Our target is the effector-binding transcription activator from Rhodospirillum rubrum.

Target sequence: MPALDVRPLPAMIFASLRHIGPYGEAGETFRKITDWAVSEGVMTPETQILGLSYDDPKTTPAEILRYDACVTLKTPVALPPGMQLMALPACSWVMMTHKGPYETMGETFTKLYAALAEHPTLVPIATGAIEIYVNDPATTAPADLITELGVAVLEGADGF

Starting nanobody: QVQLQESGGGLEQPGGSLRLSCATSGVLSSFHTVGWYRQAPGKQRELVATFIQGSMAFYADFVEGRFTISRDNAKNTVYLQMNGLRPEDTAVYYCHAQLTDDWTYDTEDYWGQGTQVTVSS

Backbone model:
């Protein structure tokens, strides 16, 4: 069997802003939260821009898809109305790199979930799928965009 | 609709301790966040400590391990144990809770009236 990239990640805290609708339309939501993060001085070289997607677009109508645009925080801070603090526990993640336009991320998620379904012991946790945006779409050609995709997992040797 | 009531503030010496309480009319586990903010005179309100998604507690950097947030779900009450108090901890402390509407995904923020903590210089 091909080896999956399984990484332990620490607990994470985010400032988050919710987008409802097609995942490809989250750009303005990311602009809003990143503008906030810059203006409040919470951006650092360690800050990650990420998304959390909670629904399968193949089975959920596009107009009700749930997505959180997130900026990682070192510690919790006060947020303006409409934003919320989010947390993910320390746990293991199956990760897969997506190189290319954001529109094709679904193909990489399909590969990730297929490989996970064939894995003898890993079981997905319902925490939302993570999308870590490695490079800036404003300065990167679509074919060169890098996004780290991930699903939180538990080791379940007996399906337990 | 959700009401929050703080108590337990007062005057303390540097290095002293206080325990703040926040009684809520809502169910603690239903809040997206519930925790404590503070506001000193002439300063902006700042987060002190909070529970996020009913999970582990998180603290602002300035807490430096001196404060502990806790809760009693049966009493719908959140606490802030404040140890090692310093004059710069002097502020009005507010309980804060946030609900997320499951249908609209809008957030609602609720604030208590505040309780004064004063640490002598």
């Amino acid at each position: 069997m091909p080896a999956l990239d399984v990484r332990p990640l620490p607990a994470m805290i985010f400032a988050s802003l919710r987008h409802i609708g097609p995942y490809g339309e989250a750009g303005e939501t990311f602009r809003k939260i990143t503008d906030w993060a810059v203006s409040e001085g919470v951006m650092t070289p360690e800050t990650q821009i990420l998304g959390l997607s909670y629904d399968d677009p193949k089975t959920t109508p596009a107009e009700i898809l749930r997505y959180d645009a997130c900026v990682t925080l070192k510690t919790p801070v006060a947020l303006p109305p409409g934003m919320q603090l989010m947390a993910l526990p320390a746990c293991s993640w199956v990760m897969m790199t997506h190189k290319g336009p954001y529109e094709t991320m679904g193909e990489t998620f399909t590969k990730l979930y297929a490989a996970l379904a064939e894995h003898p012991t890993l079981v997905p946790i319902a925490t939302g799928a993570i999308e870590i945006y490695v490079n800036d779409p404003a300065t990167t050609a679509p074919a060169d965009l890098i996004t780290e995709l991930g699903v939180a997992v538990l080791e379940g040797a007996d399906g337990f | 609709q959700v009401q929050l009531q703080e108590s337990g503030g007062g005057l303390e010496q540097p290095g002293g301790s206080l325990r703040l309480s926040c009684a809520t009319s809502g169910v603690l586990s239903s809040f997206h966040t519930v925790g404590w903010y503070r506001q000193a005179p002439g300063k902006q309100r700042e987060l002190v400590a909070t529970f996020i998604q009913g999970s582990m507690a998180f603290y602002a950097d300035f807490v430096e391990g001196r404060f502990t947030i806790s809760r009693d779900n049966a009493k719908n009450t959140v606490y802030l144990q404040m140890n090692g108090l310093r004059p710069e901890d002097t502020a009005v402390y507010y309980c804060h809770a946030q609900l997320t509407d499951d249908w609209t995904y809008d957030t609602e923020d609720y604030w208590g009236q505040g309780t004064q903590v004063t640490v002598s210089s």

Every structure and binding outcome here is computed, and none has been measured.

## Round 1: T33K/Y59P

On this prediction, the binder mutations T33K/Y59P would make binding much weaker. Originally, T33 in CDR1 grazes target L85, and Y59 in CDR2 grazes target T75 and P76. Afterwards, the binder cannot be placed reliably. Proline may distort the backbone, or lysine may put a charge against a hydrophobic surface, but we cannot separate the two.

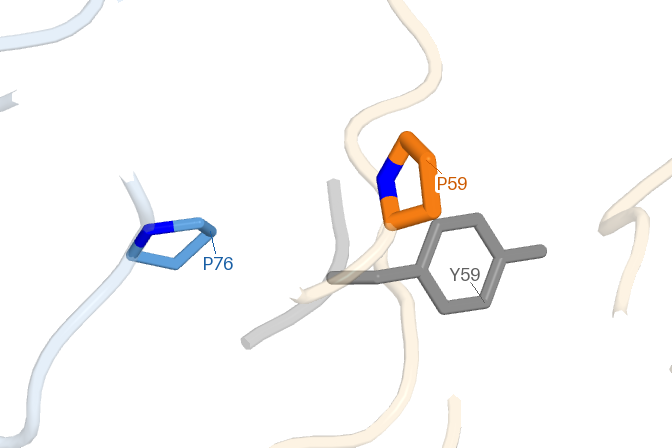
Y59P near target P76, with the old side chain gray, the new one orange and the target blue. Dashes in these pictures mark polar contacts in a single prediction; a bond that most other predictions lack is treated as absent in the text.

## Round 2: Q53N

Q53N, compared with the starting design, is predicted to enhance affinity. In CDR2, glutamine rests against target M86 and hydrogen-bonds to the backbone of target A87. Asparagine, one carbon shorter, gives up the M86 contact but keeps the bond, perhaps with less flexibility to lose on binding. We carry it forward.

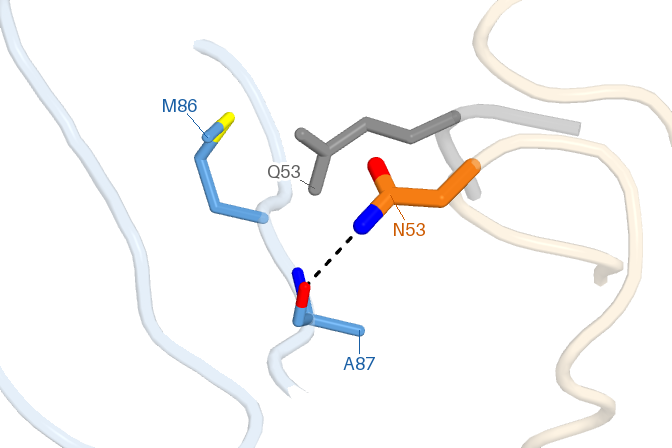
Q53N beside target M86 and A87.

## Round 3: W103F/Y105D

Next comes W103F/Y105D, in CDR3, and the predicted verdict is a gain. Where tryptophan only brushes target I20 and R66, the smaller phenylalanine settles against R66. Position 105 stays against target R18, now offering a negative charge to that arginine. Either change could help, even though binder T100 loses its hydrogen bond to target Q84. We keep both.

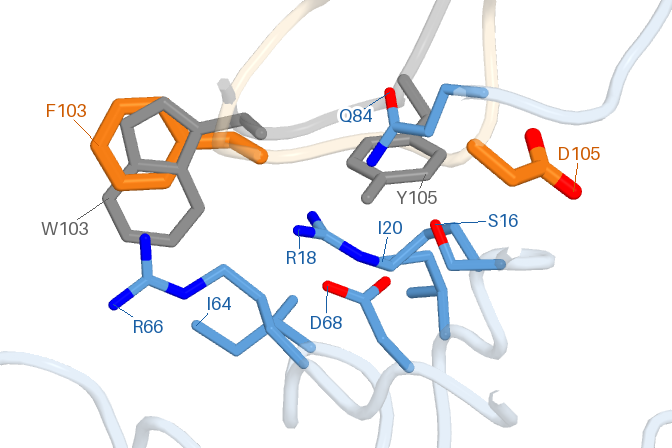
W103F/Y105D among target residues including R18, I20 and R66.

## Round 4: Y59L/T107S

Y59L/T107S is expected to leave the nanobody far less able to bind. Before the change, Y59 lightly touches target T75 and P76, while T107 in CDR3 sits against target G82 and hydrogen-bonds to its backbone. Serine keeps the hydroxyl but lacks a methyl group that may help position it. With no dependable structure for this variant, the cause stays open.

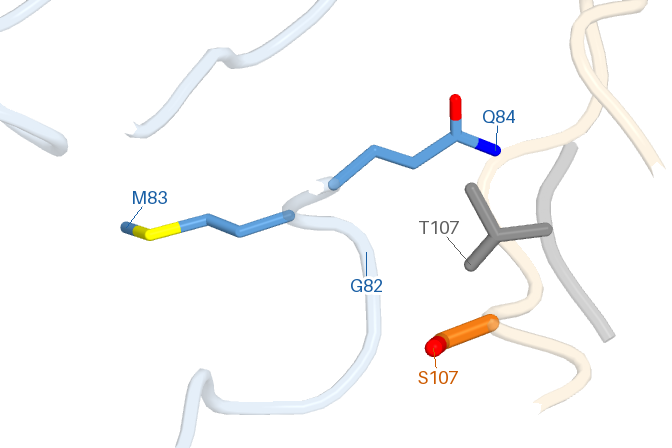
T107S near target G82, M83 and Q84.

## Round 5: T100S

Computationally, the binder carrying T100S binds less well than the best design so far. Both side chains only skim target Q84. The changes are further along CDR3, where D102 loses its backbone hydrogen bond to target R18 and D105 loses contact with the same arginine. Threonine's branching may help shape the loop in this setting.

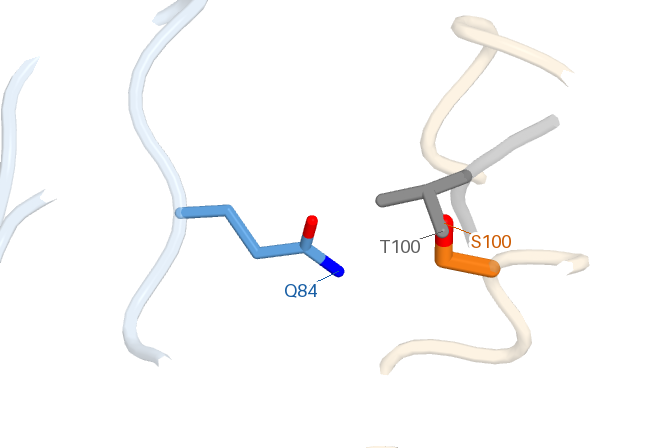
T100S beside target Q84.

## Round 6: F31L

F31L, on this prediction, would weaken binding. Neither residue at this CDR1 position touches the target consistently. Elsewhere, binder Q98 gains a hydrogen bond to the backbone of target L85, but binder L47 and F58 come away from target V77 and P76, respectively. The ring may therefore support the binding geometry indirectly.

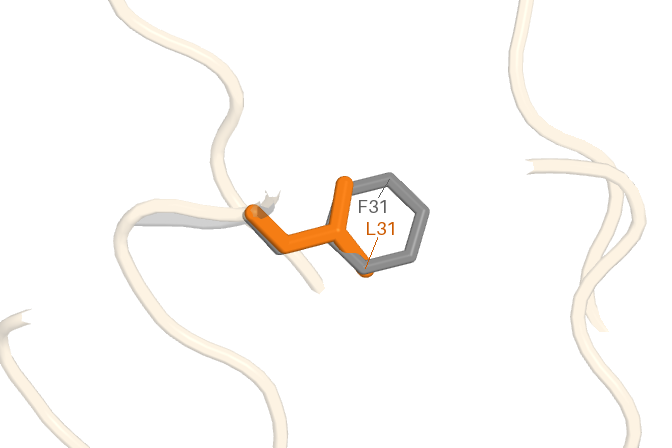
F31L, with no target residue close enough to draw.

## Round 7: L99R/T100S

L99R/T100S, compared with the best design so far, is predicted to improve affinity. Position 99 has no lasting target contact before or after, but position 100 goes from skimming target Q84 to hydrogen-bonding with it. Binder D102 also gains a salt bridge to target R66, and binder T107 closes against Q84.

Remember that T100S alone is unfavorable. Adding L99R makes the difference, plausibly by rearranging CDR3, though we don't know whether it would help without the serine. Both go forward.

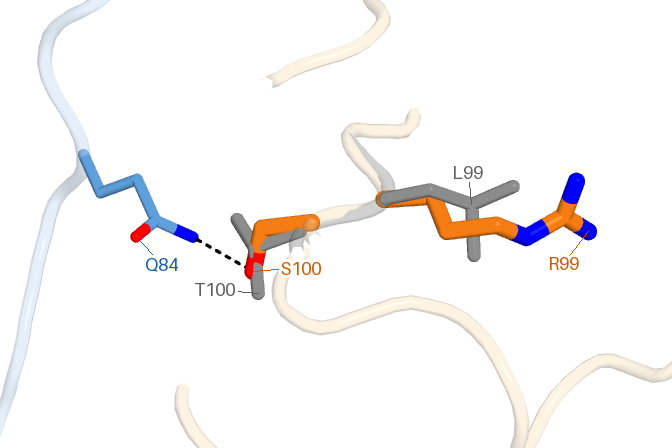
L99R/T100S with target Q84.

## Round 8: L28I/F31L

For L28I/F31L, the computed verdict is a loss. Neither CDR1 position engages the target steadily in either form. As with F31L alone, binder L47 loses target V77, which suggests the same indirect effect. What L28I contributes is unclear.

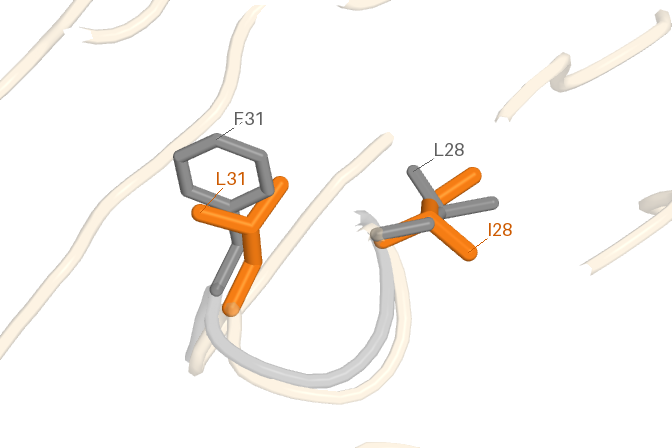
L28I/F31L, with no target residue within drawing range.

## Round 9: F31L/V34I

The F31L/V34I variant is expected to be less able to bind. Again, old and new side chains lack any sustained target contact. Binder H32 gains a hydrogen bond to target Q84, while binder D102 loses its salt bridge to target R66. That may be a poor exchange, though we cannot assign it to either mutation.

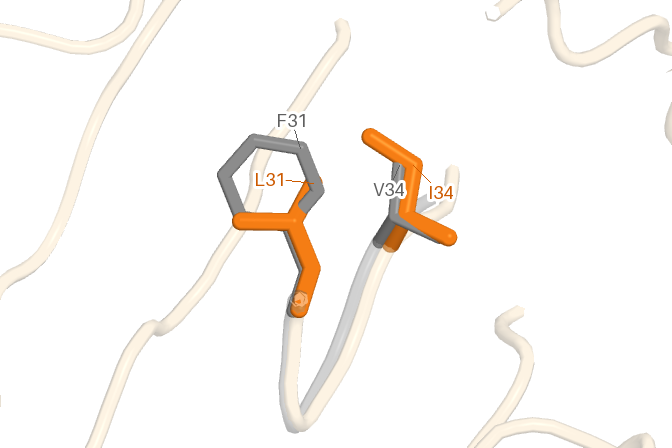
F31L/V34I, with no target residue near enough to show.

## Round 10: Q98N/D101K

In the computation, Q98N/D101K binds far less favorably than the best design so far. Q98 in CDR3 hydrogen-bonds to the backbone of target M83 and lies against target Q84. Asparagine merely grazes Q84, so the shortening that suits position 53 seems to cost reach here.

At 101, aspartate's faint contact with target R18 disappears with lysine, which the target's arginines might repel. Binder D102 also loses its bonds to R18 and R66, and binder F103 shifts from R66 to R18. Either mutation could drive this disruption.

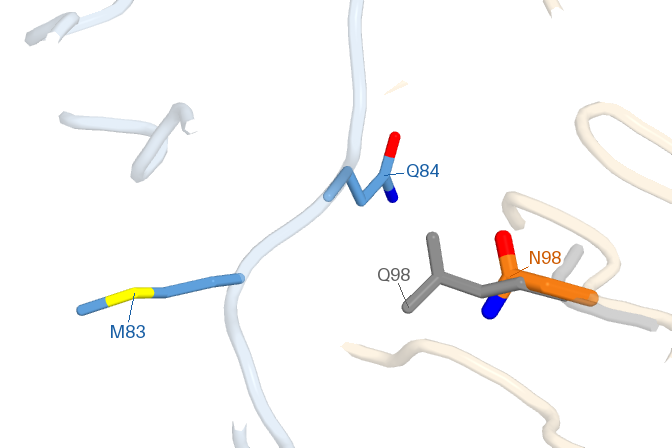
Q98N beside target M83 and Q84.

## Round 11: Y59N/D105E

The prediction is that Y59N/D105E would make binding weaker. Position 59 keeps its light touch on target T75 and P76. Glutamate preserves the charge at 105, yet leaves target R18 and only brushes target G82, so length may matter as well.

Binder Q98, S100 and D102 lose their bonds to target M83, Q84 and R66, respectively. New contacts from binder H32 and M56 to target M86 and L88 apparently don't compensate.

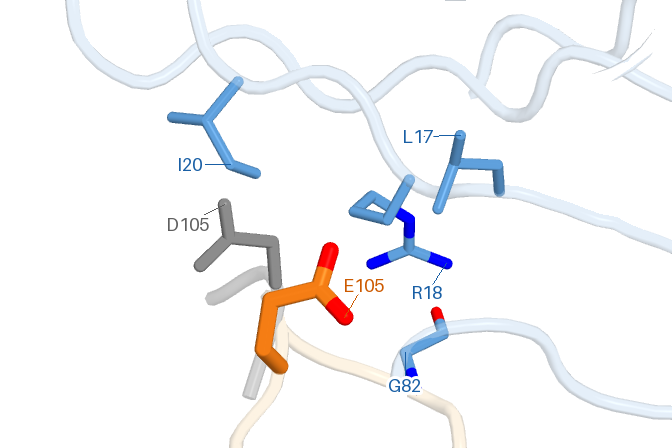
D105E with target L17, R18, I20 and G82.

## Round 12: T50I/Y59F

T50I/Y59F is predicted to leave affinity about the same. In CDR2, T50 hardly reaches target L85, whereas isoleucine fits against both P76 and L85, a natural hydrophobic match. F59 grazes target T75 and P76 just as tyrosine does. However, binder D102 loses its salt bridge to target R66, perhaps cancelling the added packing. We don't keep the pair.

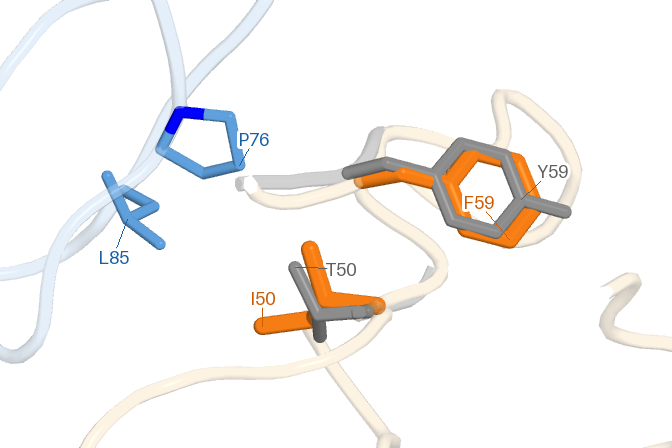
T50I/Y59F near target P76 and L85.

## Round 13: F31L

Now F31L appears alone in the design carrying L99R/T100S, and the predicted verdict is a loss. Position 31 still makes no consistent target contact, but binder D102 loses its salt bridge to target R66, and binder T107 comes off target Q84. The lost contacts vary among F31L variants, so no single one explains the recurring penalty.

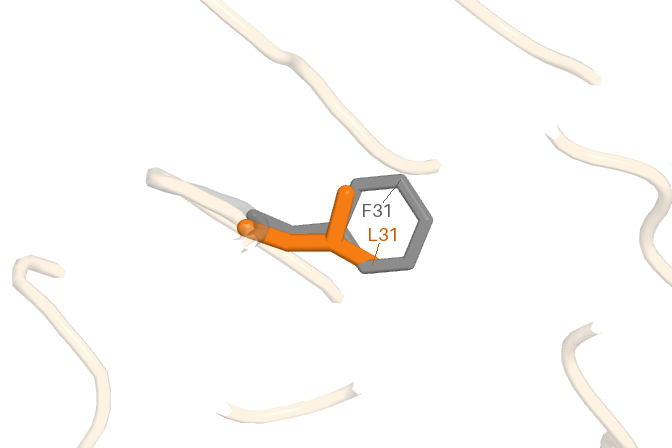
F31L, with no target residue close enough to appear.

## Round 14: F103L/T107S

F103L/T107S is expected to leave the binder much less able to hold the target. Phenylalanine lies against target R66, while leucine only skims I20 and R66. A flat ring may suit arginine's flat charged group better. Meanwhile, S107 loses threonine's hydrogen bond to the target's G82 backbone and its contact with Q84. Both CDR3 positions loosen together, so neither takes sole blame.

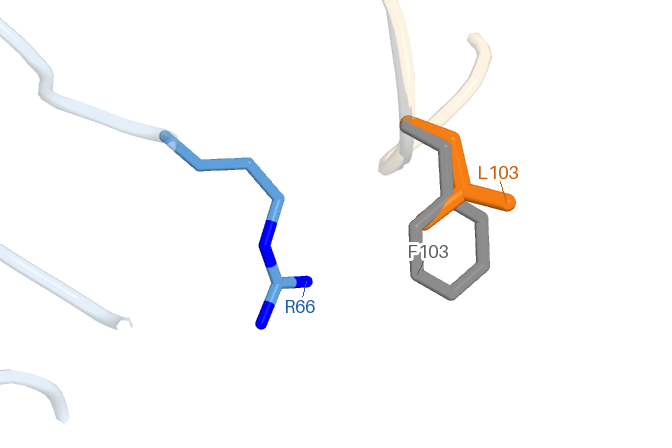
F103L beside target R66.

## Round 15: S100R/D101V

Computationally, S100R/D101V binds comparably to the best design so far. Arginine trades serine's hydrogen bond to target Q84 for packing against Q84 and R18, bringing like charges close. Valine drops aspartate's slight contact with target R18.

Binder Q98 gains a hydrogen bond to Q84 and binder F103 reaches target I64, but binder D102 loses its bonds to target R18 and R66, and binder T107 leaves Q84. Gains and losses may roughly balance, and the pair is not carried forward.

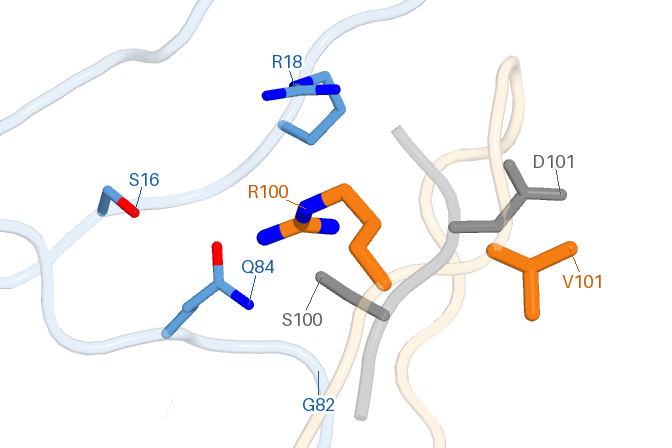
S100R/D101V with target S16, R18, G82 and Q84.

## Round 16: F58W

On this prediction, F58W would make binding much weaker. F58 in CDR2 nestles among target I13, P76 and A87. Tryptophan keeps I13 and P76 but loses A87, and binder L47 parts from target V77. The larger ring probably fits this hydrophobic patch poorly.

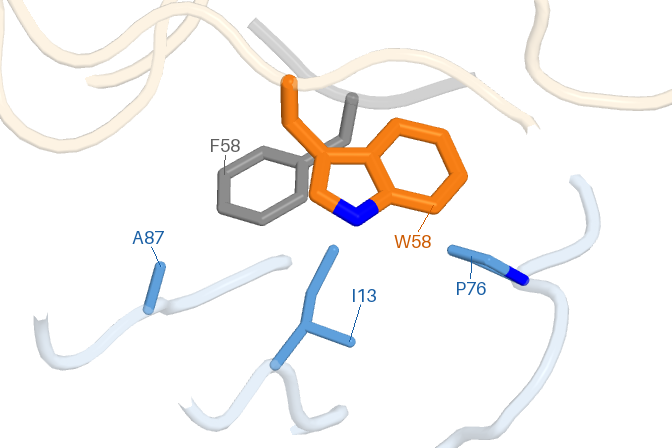
F58W among target I13, P76 and A87.

## What this target wants

The best design overall carries Q53N/L99R/T100S/W103F/Y105D. It is predicted to bind far better than the start, with a confidently modelled interface.

Final sequence: QVQLQESGGGLEQPGGSLRLSCATSGVLSSFHTVGWYRQAPGKQRELVATFINGSMAFYADFVEGRFTISRDNAKNTVYLQMNGLRPEDTAVYYCHAQRSDDFTDDTEDYWGQGTQVTVSS

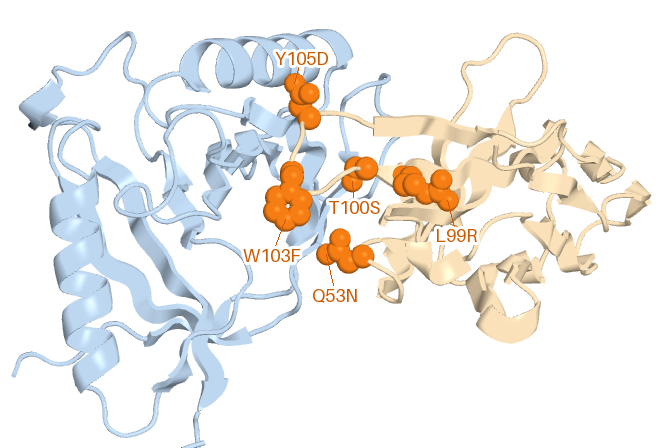
The final complex, with the target pale blue, the binder pale orange and the mutated side chains as orange spheres.

The predictions favor well-fitted hydrophobic side chains over one part of the site: binder L47 against target P76 and V77, binder I52 along target L85 to A87, and binder F58 among target I13, P76 and A87. Along the target's backbone, they favor hydrogen-bonding partners of suitable reach, with binder H32, N53, Q98 and T107 meeting L85, A87, M83 and G82, respectively.

At target R18 and R66, they favor short acidic residues and a compact aromatic ring, supplied by binder D102, D105 and F103. Binder S100, bonded to target Q84, is favored when R99 accompanies it.

They argue against tryptophan at binder position 58 and leucine at 31, even though 31 makes no steady target contact. Nonaromatic residues at 59 and serine at 107 also look risky, although those appear only in paired mutations.